# Fitting a nanobody to a helical face of a 4VR domain

How does a binder cover an oily patch with charges all around it? The target, a 4-vinyl reductase (4VR) domain-containing protein from Thermoprotei, presents nonpolar side chains on a mostly helical surface, interspersed with aspartates and arginines. A binder must shield the nonpolar ones from water without stranding a charge.

Target sequence: MSNPLSTDDISMELSRALRLWRSIAIKELELRVPPRVGGLGIGEVREGLGISSRPFFTKVFGSDNLTSIMRSVIKSLGRFGEGIKYLATYTSGYELGRRLVTSGIIRSLDDLPIAFVANGIGLVDVIKESLNRMVINIYECLSCYASKPVGKTMCWFEAGALRGVLESLYKNNKVKEKECWGLGYSFCSFIVEFE

Starting nanobody: DVQLVESGGGLVQPGGSLRLSCAYSSSFLLINSMDWYRQAPGKERELVAGIKHKVITQADSTNYADSVKGRFTISRDSAKNTVYLQMNSLKPEDTAVYYCNARVIIKLEEYNYWGQGTQVTVSS

Here is the predicted structure of the unmutated complex.
């Protein structure tokens, strides 16, 4: 009777996945160094593009083709220089985030996790919420899931998307990625500071 | 494509109870919210009850029109892809066609899907 394609709505599956990933993130934060310092990304050992399919998206939607497409686009942009790559991906994320609010998909913070899943961005987990600051984790990030550590954060698209949503819902803000697969963690974390 | 099928309507005496069901046919839905609406003759369609799973809190949130609070309860059984409206202490004023509505997200669009409606008549 039960299989991933005939079960509850996707929001219930998302809640379960967030609990599992959050437990991993909490355990990794108890470490003083990222668990994969200078090592191999999970996917690069097994695939030509160095990409593993994201588990939630594969389970729920049957495939995760978007990850391969996005990583290929980002890699190609890098040939025009790192600055262009980061600006283009950040700006694209920002525009998507803004449109999710202006289209009525996101009317409040409660809509953010569903909207990001619907658009293949990642699994949003709001960790801390205060007047001028938020901490938001994104698991299975489109930009960086299973990437090898490269000594820096990588999730400019997701940072842009968060900024676009939160600016449209609330007010101007700055988004900075703190933890990332690029730094050797198994999750991405973003600090949001409102003006 | 999303199909919603309401059932459970009928004729009932004042003070009676009915349980409406709304079954949705697709298992690949990003459902934002499920709502029950009703439309009485000569009136505009009005929201009766809504249910939304709030992922951030991992809990369902419900809301009700003032006219039905304490008498109606919305609930869902995710394993059966079904939302229920338990209607107790029914009054003649509750007579209407009851419609199920699902707000489904596909990429940058939110779509409203409606069922065919089920008639509820409260009469002596």
């Amino acid at each position: 009777m039960s299989n991933p394609l005939s079960t509850d709505d996707i929001s219930m599956e998302l809640s379960r996945a967030l609990r599992l990933w959050r437990s991993i993130a909490i355990k990794e934060l108890e470490l003083r160094v990222p668990p994969r310092v200078g090592g191999l990304g999970i996917g690069e050992v097994r695939e030509g593009l160095g990409i593993s399919s994201r588990p939630f998206f594969t389970k729920v939607f049957g495939s995760d083709n978007l990850t391969s497409i996005m990583r290929s686009v980002i890699k190609s942009l890098g040939r025009f220089g790192e600055g262009i790559k980061y600006l283009a991906t950040y700006t694209s994320g920002y525009e998507l985030g803004r449109r999710l609010v202006t289209s009525g998909i996101i009317r409040s913070l409660d809509d953010l996790p569903i909207a990001f899943v619907a658009n293949g961005i990642g699994l949003v987990d709001v960790i801390k919420e205060s007047l001028n600051r938020m901490v938001i984790n994104i698991y299975e990030c489109l930009s960086c899931y299973a990437s090898k550590p490269v000594g820096k954060t990588m999730c400019w698209f997701e940072a842009g998307a968060l900024r676009g949503v939160l600016e449209s819902l609330y007010k101007n803000n700055k988004v900075k990625e703190k933890e990332c697969w690029g730094l050797g963690y198994s999750f991405c974390s973003f600090i949001v500071e409102f003006e | 494509d999303v199909q919603l099928v309401e059932s459970g309507g009928g004729l009932v005496q004042p003070g009676g109870s009915l349980r409406l069901s709304c079954a949705y046919s697709s298992s690949f839905l990003l459902i934002n919210s499920m709502d029950w609406y009703r439309q009485a003759p000569g009136k505009e369609r009005e929201l009766v009850a809504g249910i939304k799973h709030k992922v951030i809190t991992q809990a369902d949130s419900t809301n009700y029109a003032d006219s039905v609070k304490g008498r109606f309860t919305i609930s869902r059984d995710s394993a059966k892809n079904t939302v229920y409206l338990q209607m107790n202490s029914l009054k003649p004023e509750d007579t209407a066609v009851y419609y199920c509505n699902a707000r489904v997200i596909i990429k940058l669009e939110e779509y409203n899907y409606w069922g065919q409606g089920t008639q509820v008549t409260v009469s002596s």

Residues are numbered sequentially along each chain, not by an antibody scheme. Every structure and binding change here comes from computer prediction, with nothing measured at the bench. Each round mutates the best design so far and is judged against it.

## The CDR2 and CDR3 loops

Round 1. Binder H53 in CDR2 rests against target S11 and M12 and hydrogen-bonds to S15. For binding, is H53Y an upgrade or a downgrade?

Prediction: A large downgrade. The variant cannot be placed on the target with confidence. Tyrosine is longer than histidine and may fit this spot against the helix poorly.

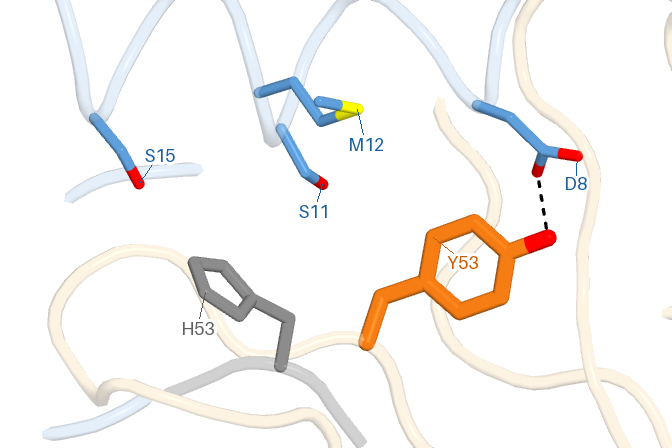
H53Y near target S11, M12 and S15, with the old side chain gray, the new one orange and target residues blue. Dashes in these pictures mark polar contacts in a single prediction; the text counts only contacts that most of the models share.

Round 2. Binder I105 in CDR3 touches target A118 and the target's own I105. Is I105L enhancing, neutral or detrimental for affinity?

Prediction: Neutral. Leucine keeps those partners and reaches target I114, but apparently either isomer covers this nonpolar spot adequately. The binder keeps isoleucine.

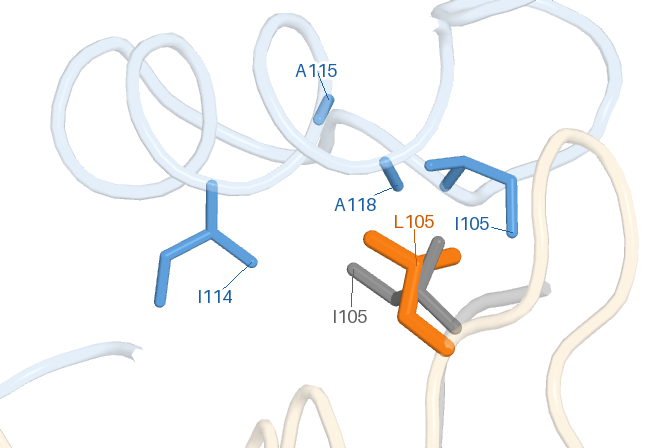
I105L beside target I105, I114 and A118.

Round 3. The backbone of binder K107 in CDR3 hydrogen-bonds to target N119. Is the effect of K107T on affinity positive, negative or null?

Prediction: Null. Threonine preserves the backbone bond, suggesting that lysine's charge is dispensable. The mutation is not adopted.

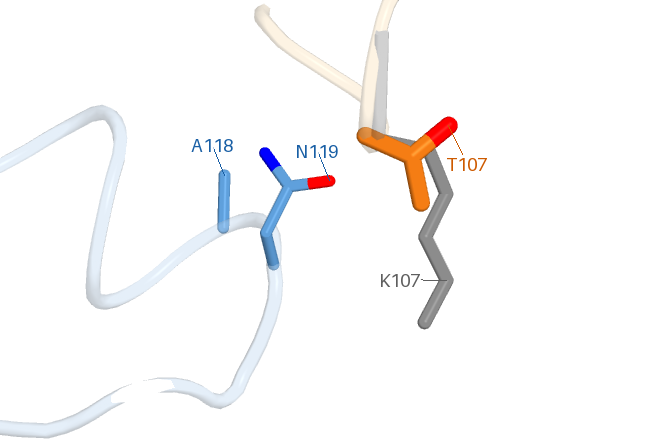
K107T next to target A118 and N119.

Round 4. Binder V55 in CDR2 sits among target S11, L14, P113 and I114. Would V55F hurt how the nanobody sticks?

Prediction: No, it should help. Phenylalanine meets the same residues, and its ring probably fills this largely nonpolar hollow better. Elsewhere, binder Y24 gains a hydrogen bond to target D9 and binder F28 reaches target V60, while packing against target M12 and R19 loosens. This becomes the best design so far.

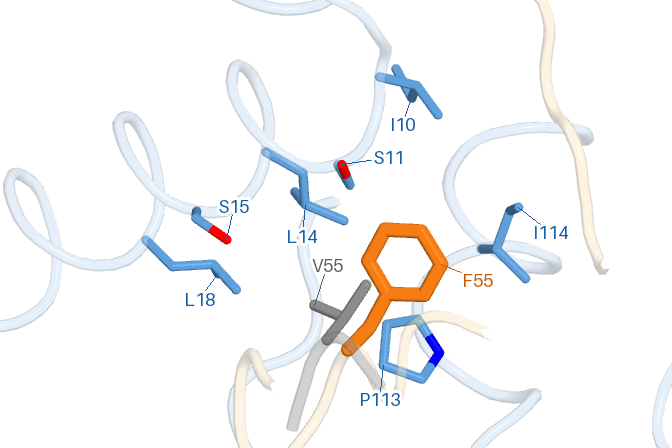
V55F among target S11, L14, P113 and I114.

Round 5. Binder Q58 in CDR2 lies against target S15. Is Q58V worth pursuing for binding?

Prediction: No, it binds far worse, and no reliable complex emerges. Short, branched valine may lack the reach and polarity to suit a serine neighbor.

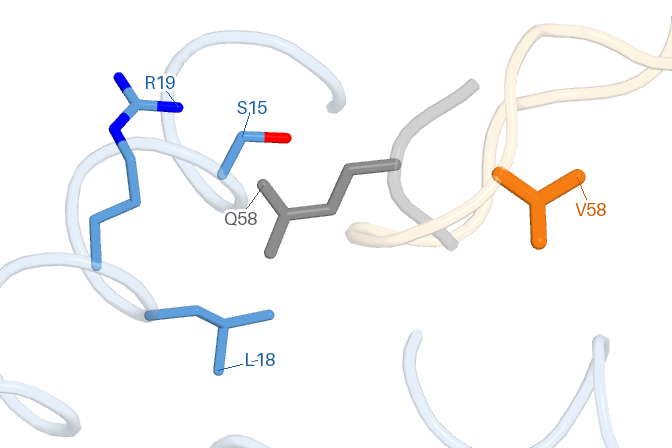
Q58V, overlaid on the earlier design's pose, near target S15, L18 and R19.

## CDR1 and the tip of CDR3

Round 6. Binder F28 in CDR1 contacts target D8, D9, E13 and V60, while binder L108 in CDR3 leans on target L100. Are F28H and L108S together an upgrade or a downgrade?

Prediction: A steep downgrade, with no dependable binding position. Both mutations make a hydrophobic contact more polar, so either could be responsible.

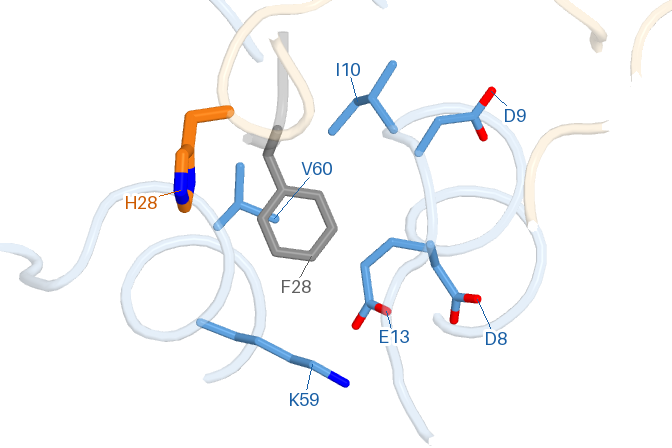
F28H, overlaid on the earlier design's pose, near target D8, D9, E13 and V60.

Round 7. In CDR1, binder S26 grazes target T7, and binder L30 nestles among target I10, F61, I114, V117 and A118. Is S26T with L30Y enhancing, neutral or detrimental?

Prediction: Strongly detrimental. The placement of the binder becomes uncertain. Tyrosine may be too bulky for leucine's niche, although the threonine cannot be cleared.

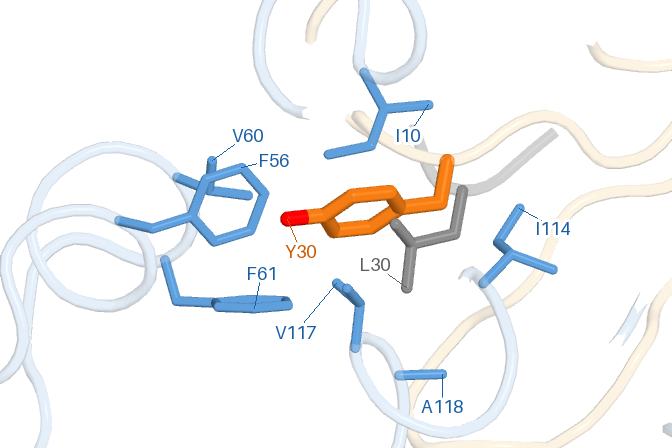
L30Y, overlaid on the earlier design's pose, among target I10, F61, I114, V117 and A118.

Round 8. Binder S26 and L29 make only glancing contact with target T7 and I10, respectively. Is the effect of S26D plus L29I on affinity positive, negative or null?

Prediction: Strongly negative. The new residues touch just as lightly, but binder H53, I56 and I105 slip away from target S11, P113 and I114, respectively. A change in CDR1's shape might shift the whole nanobody, though the local contacts do not explain the loss.

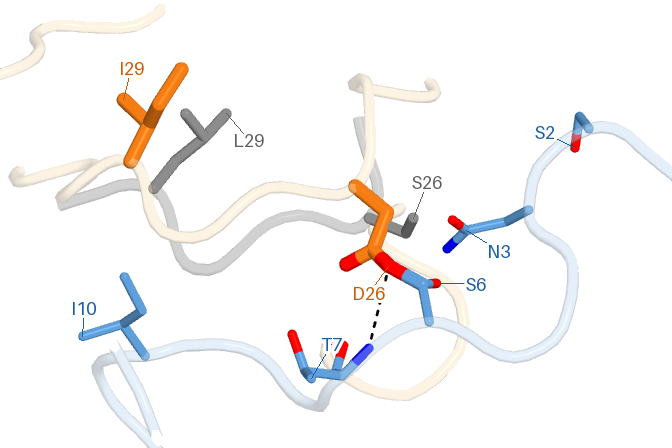
S26D and L29I near target S6, T7 and I10.

Round 9. Binder K107 still bonds to target N119 through its backbone. Would K107N hurt binding?

Prediction: Yes, badly, leaving no trustworthy arrangement of the complex. Since threonine is tolerated, losing the charge is an unlikely cause. Asparagine might favor a different loop shape, but the contacts offer no explanation.

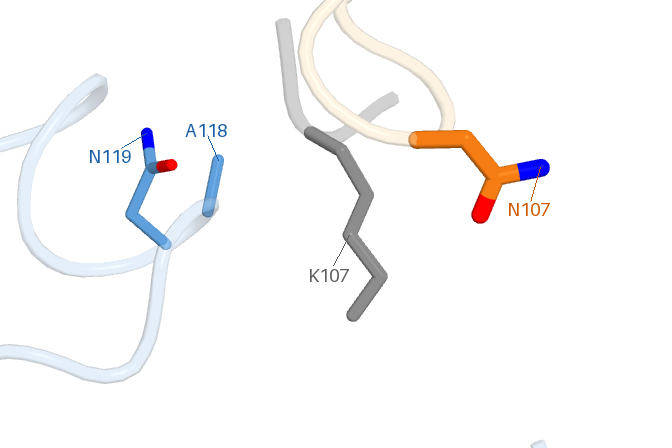
K107N beside target A118 and N119.

## Around target D110 and the rim of the site

Round 10. Binder K54 forms a salt bridge with target D110, and binder F55 lies against target S11, L14, P113 and I114. Is K54R with F55W worth pursuing?

Prediction: Yes, it binds better. Arginine keeps the salt bridge. Tryptophan retains phenylalanine's partners, adds target I10 and D110, and hydrogen-bonds to D110 through the backbone. Binder Q58 also gains a hydrogen bond to target S15. Fuller coverage by the larger ring is a plausible cause, but the credit belongs to the pair, and both enter the best design so far.

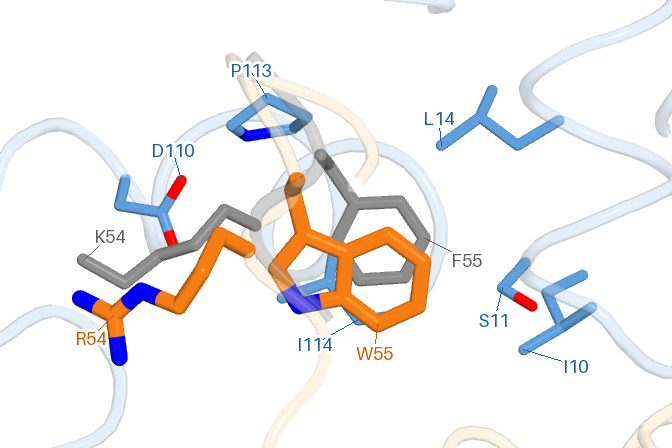
F55W and K54R with target I10, S11, L14, D110, P113 and I114.

Round 11. Binder S27 shares a backbone-to-backbone hydrogen bond with target I10, and binder E109 in CDR3 brushes target I105. Is S27T with E109Y an upgrade or a downgrade?

Prediction: A major downgrade. T27 rests on target L5 without that hydrogen bond, binder F28 leaves target E13, and Y109 remains peripheral. Threonine's branch may disturb the backbone pairing, though neither mutation is tested alone.

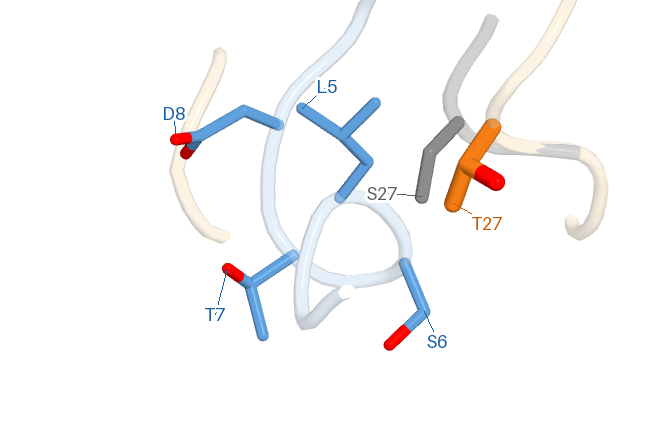
S27T near target L5, S6, T7 and D8.

Round 12. Binder F28 now lies against target D9, E13 and V60. Is F28L enhancing, neutral or detrimental for affinity?

Prediction: Detrimental. Leucine only skims target I10 and V60, and binder L30, H53 and W55 lose target F61, S11 and I114, respectively. The broad ring seems to help seat the rest of the interface.

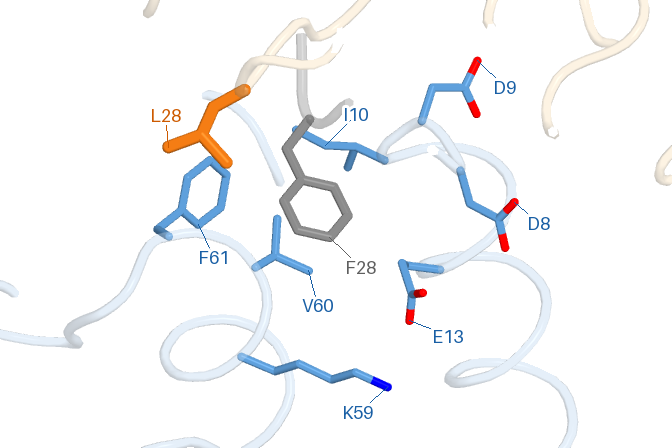
F28L near target D9, I10, E13 and V60.

Round 13. Binder L108 touches target L100. Is the effect of L108I on affinity positive, negative or null?

Prediction: Null. Isoleucine makes the same contact, so the position of the branch appears unimportant here. Leucine stays.

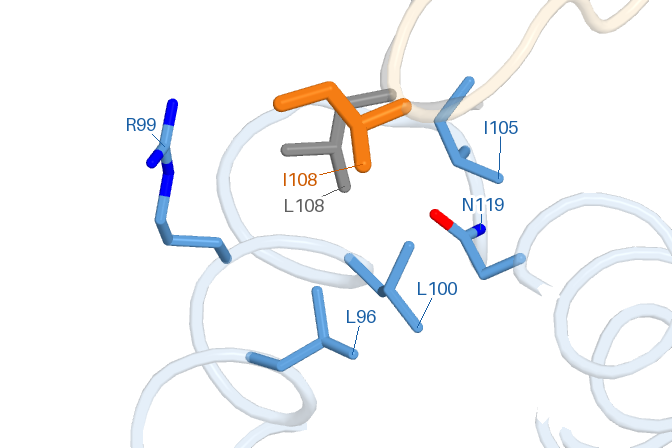
L108I near target L96, L100 and I105.

## The nonpolar surfaces around target P113 and F61

Round 14. Binder W55 spans target I10, S11, L14, D110, P113 and I114. Would W55V hurt binding?

Prediction: Yes, severely. Valine gives up target I10 and D110, including the backbone hydrogen bond, and binder F28 loses target D9 and E13. Renewed contacts from binder H53 to target M12 and S15 do not compensate. R54 is still present, so this round isolates position 55 and supports the idea that the hollow needs a large side chain.

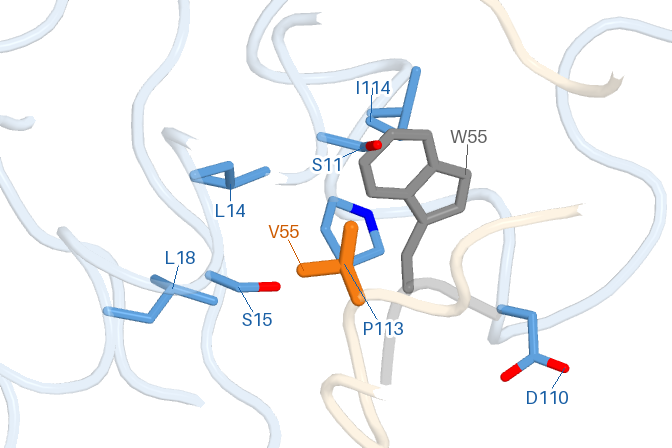
W55V among target S11, L14, D110, P113 and I114.

Round 15. Binder I56 in CDR2 contacts target L109, D110, P113 and V126, and its backbone hydrogen-bonds to D110. Is I56V worth pursuing?

Prediction: No, it binds much worse. Valine keeps target L109 and D110 and the hydrogen bond, but falls short of P113 and V126, while several contacts elsewhere shift. Isoleucine's extra carbon probably completes a snug nonpolar fit.

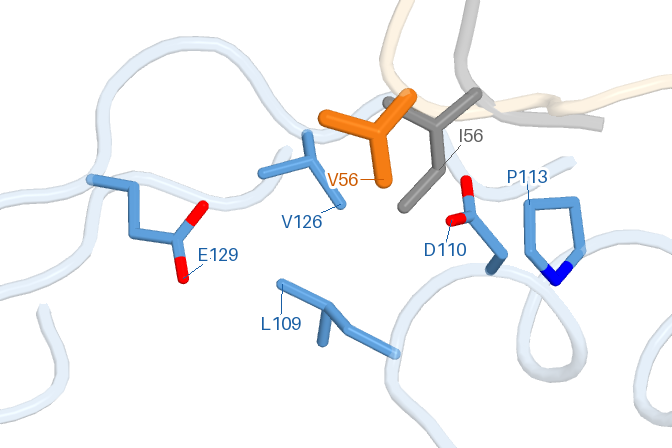
I56V near target L109, D110, P113 and V126.

Round 16. Binder F28 covers target D9, E13 and V60, while binder E109 is just within reach of target I105. Is F28G with E109K an upgrade or a downgrade?

Prediction: A downgrade. Glycine makes only faint contact with target L5, I10 and F61, and lysine stays marginal. Binder H53, W55 and I56 lose target S11, I114 and P113, respectively. The resemblance to F28L points to the missing ring, although the charge reversal may contribute.

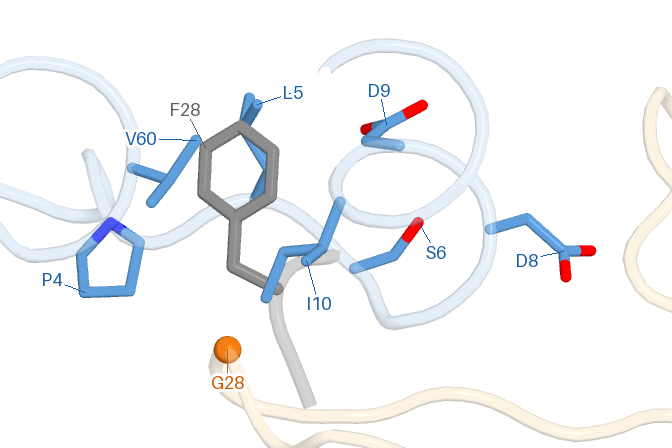
F28G near target L5, D9, I10 and V60.

Round 17. Binder L30 fits among target I10, F61, I114 and A118, and binder R54 makes the salt bridge to target D110. Is L30F with R54S enhancing, neutral or detrimental?

Prediction: Highly detrimental, with no convincing way to dock the variant. A ring may crowd leucine's niche, and serine cannot form the salt bridge. Their separate effects are unknown.

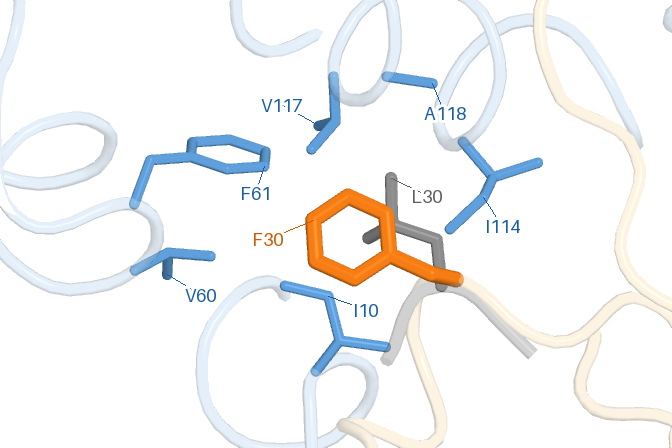
L30F, overlaid on the earlier design's pose, among target I10, F61, I114 and A118.

Round 18. Binder I56 lies against target L109, D110, P113 and V126. Is the effect of I56M on affinity positive, negative or null?

Prediction: Negative. Methionine keeps the backbone bond to target D110 and reaches V126, but misses P113, and binder Q58 loses its packing against target S15. Valine also misses P113, suggesting that this spot needs isoleucine's combination of length and branching.

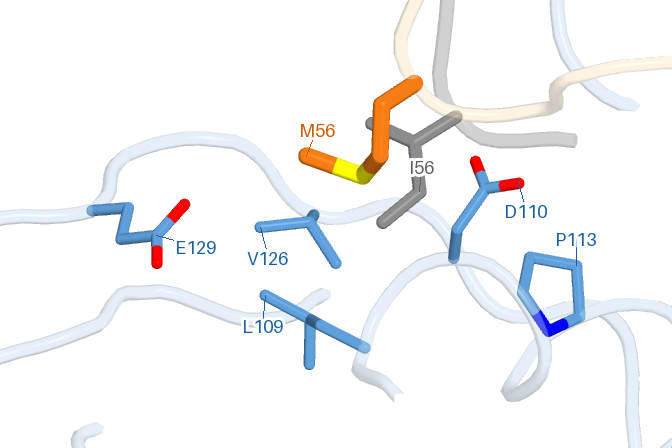
I56M near target L109, D110, P113 and V126.

## What this target wants from a binder

The best design overall comes from round 10 and differs from the start by K54R and V55W, the latter reached through phenylalanine. It is predicted to bind far better than the starting nanobody, with moderate confidence in the modelled interface.

Final nanobody: DVQLVESGGGLVQPGGSLRLSCAYSSSFLLINSMDWYRQAPGKERELVAGIKHRWITQADSTNYADSVKGRFTISRDSAKNTVYLQMNSLKPEDTAVYYCNARVIIKLEEYNYWGQGTQVTVSS

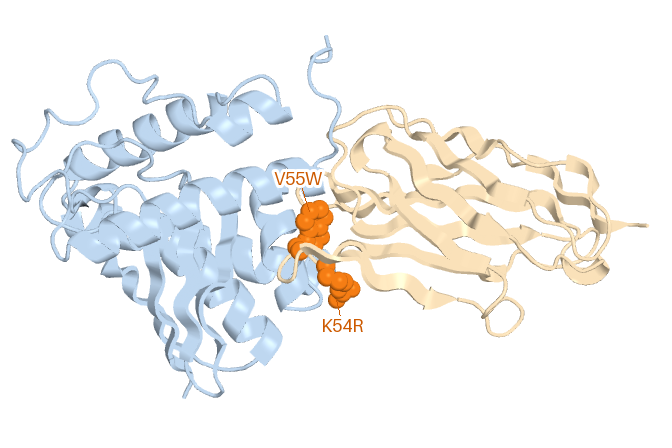
The whole final complex, with the target pale blue, the binder pale orange and the side chains that differ from the start as orange spheres.

The predictions favor closely fitted hydrophobic side chains in CDR2 and CDR1. Binder position 55 wants a large aromatic over target L14, P113 and I114, position 56 wants isoleucine against target P113 and V126, and position 28 wants phenylalanine by target V60. Leucine is the safest choice at binder position 30, since both aromatic replacements fare badly, though each comes with another mutation.

Around this core, the favored design keeps H53 and Q58 against target S11 and S15, and backbone hydrogen bonds to target I10, D110 and N119. Binder K52, R54, R76 and E110 pair with target D111, D110, D9 and R107, respectively, though no round isolates these salt bridges. CDR3 allows some freedom, with leucine or isoleucine at binder positions 105 and 108, and lysine or threonine at 107.

The predictions argue against smaller side chains at binder positions 28, 55 and 56, and against H53Y, I56M, Q58V and K107N. They also counsel caution at binder positions 26, 27 and 29, where every paired mutation tried carries a large predicted cost, even when the original side chains scarcely meet the target.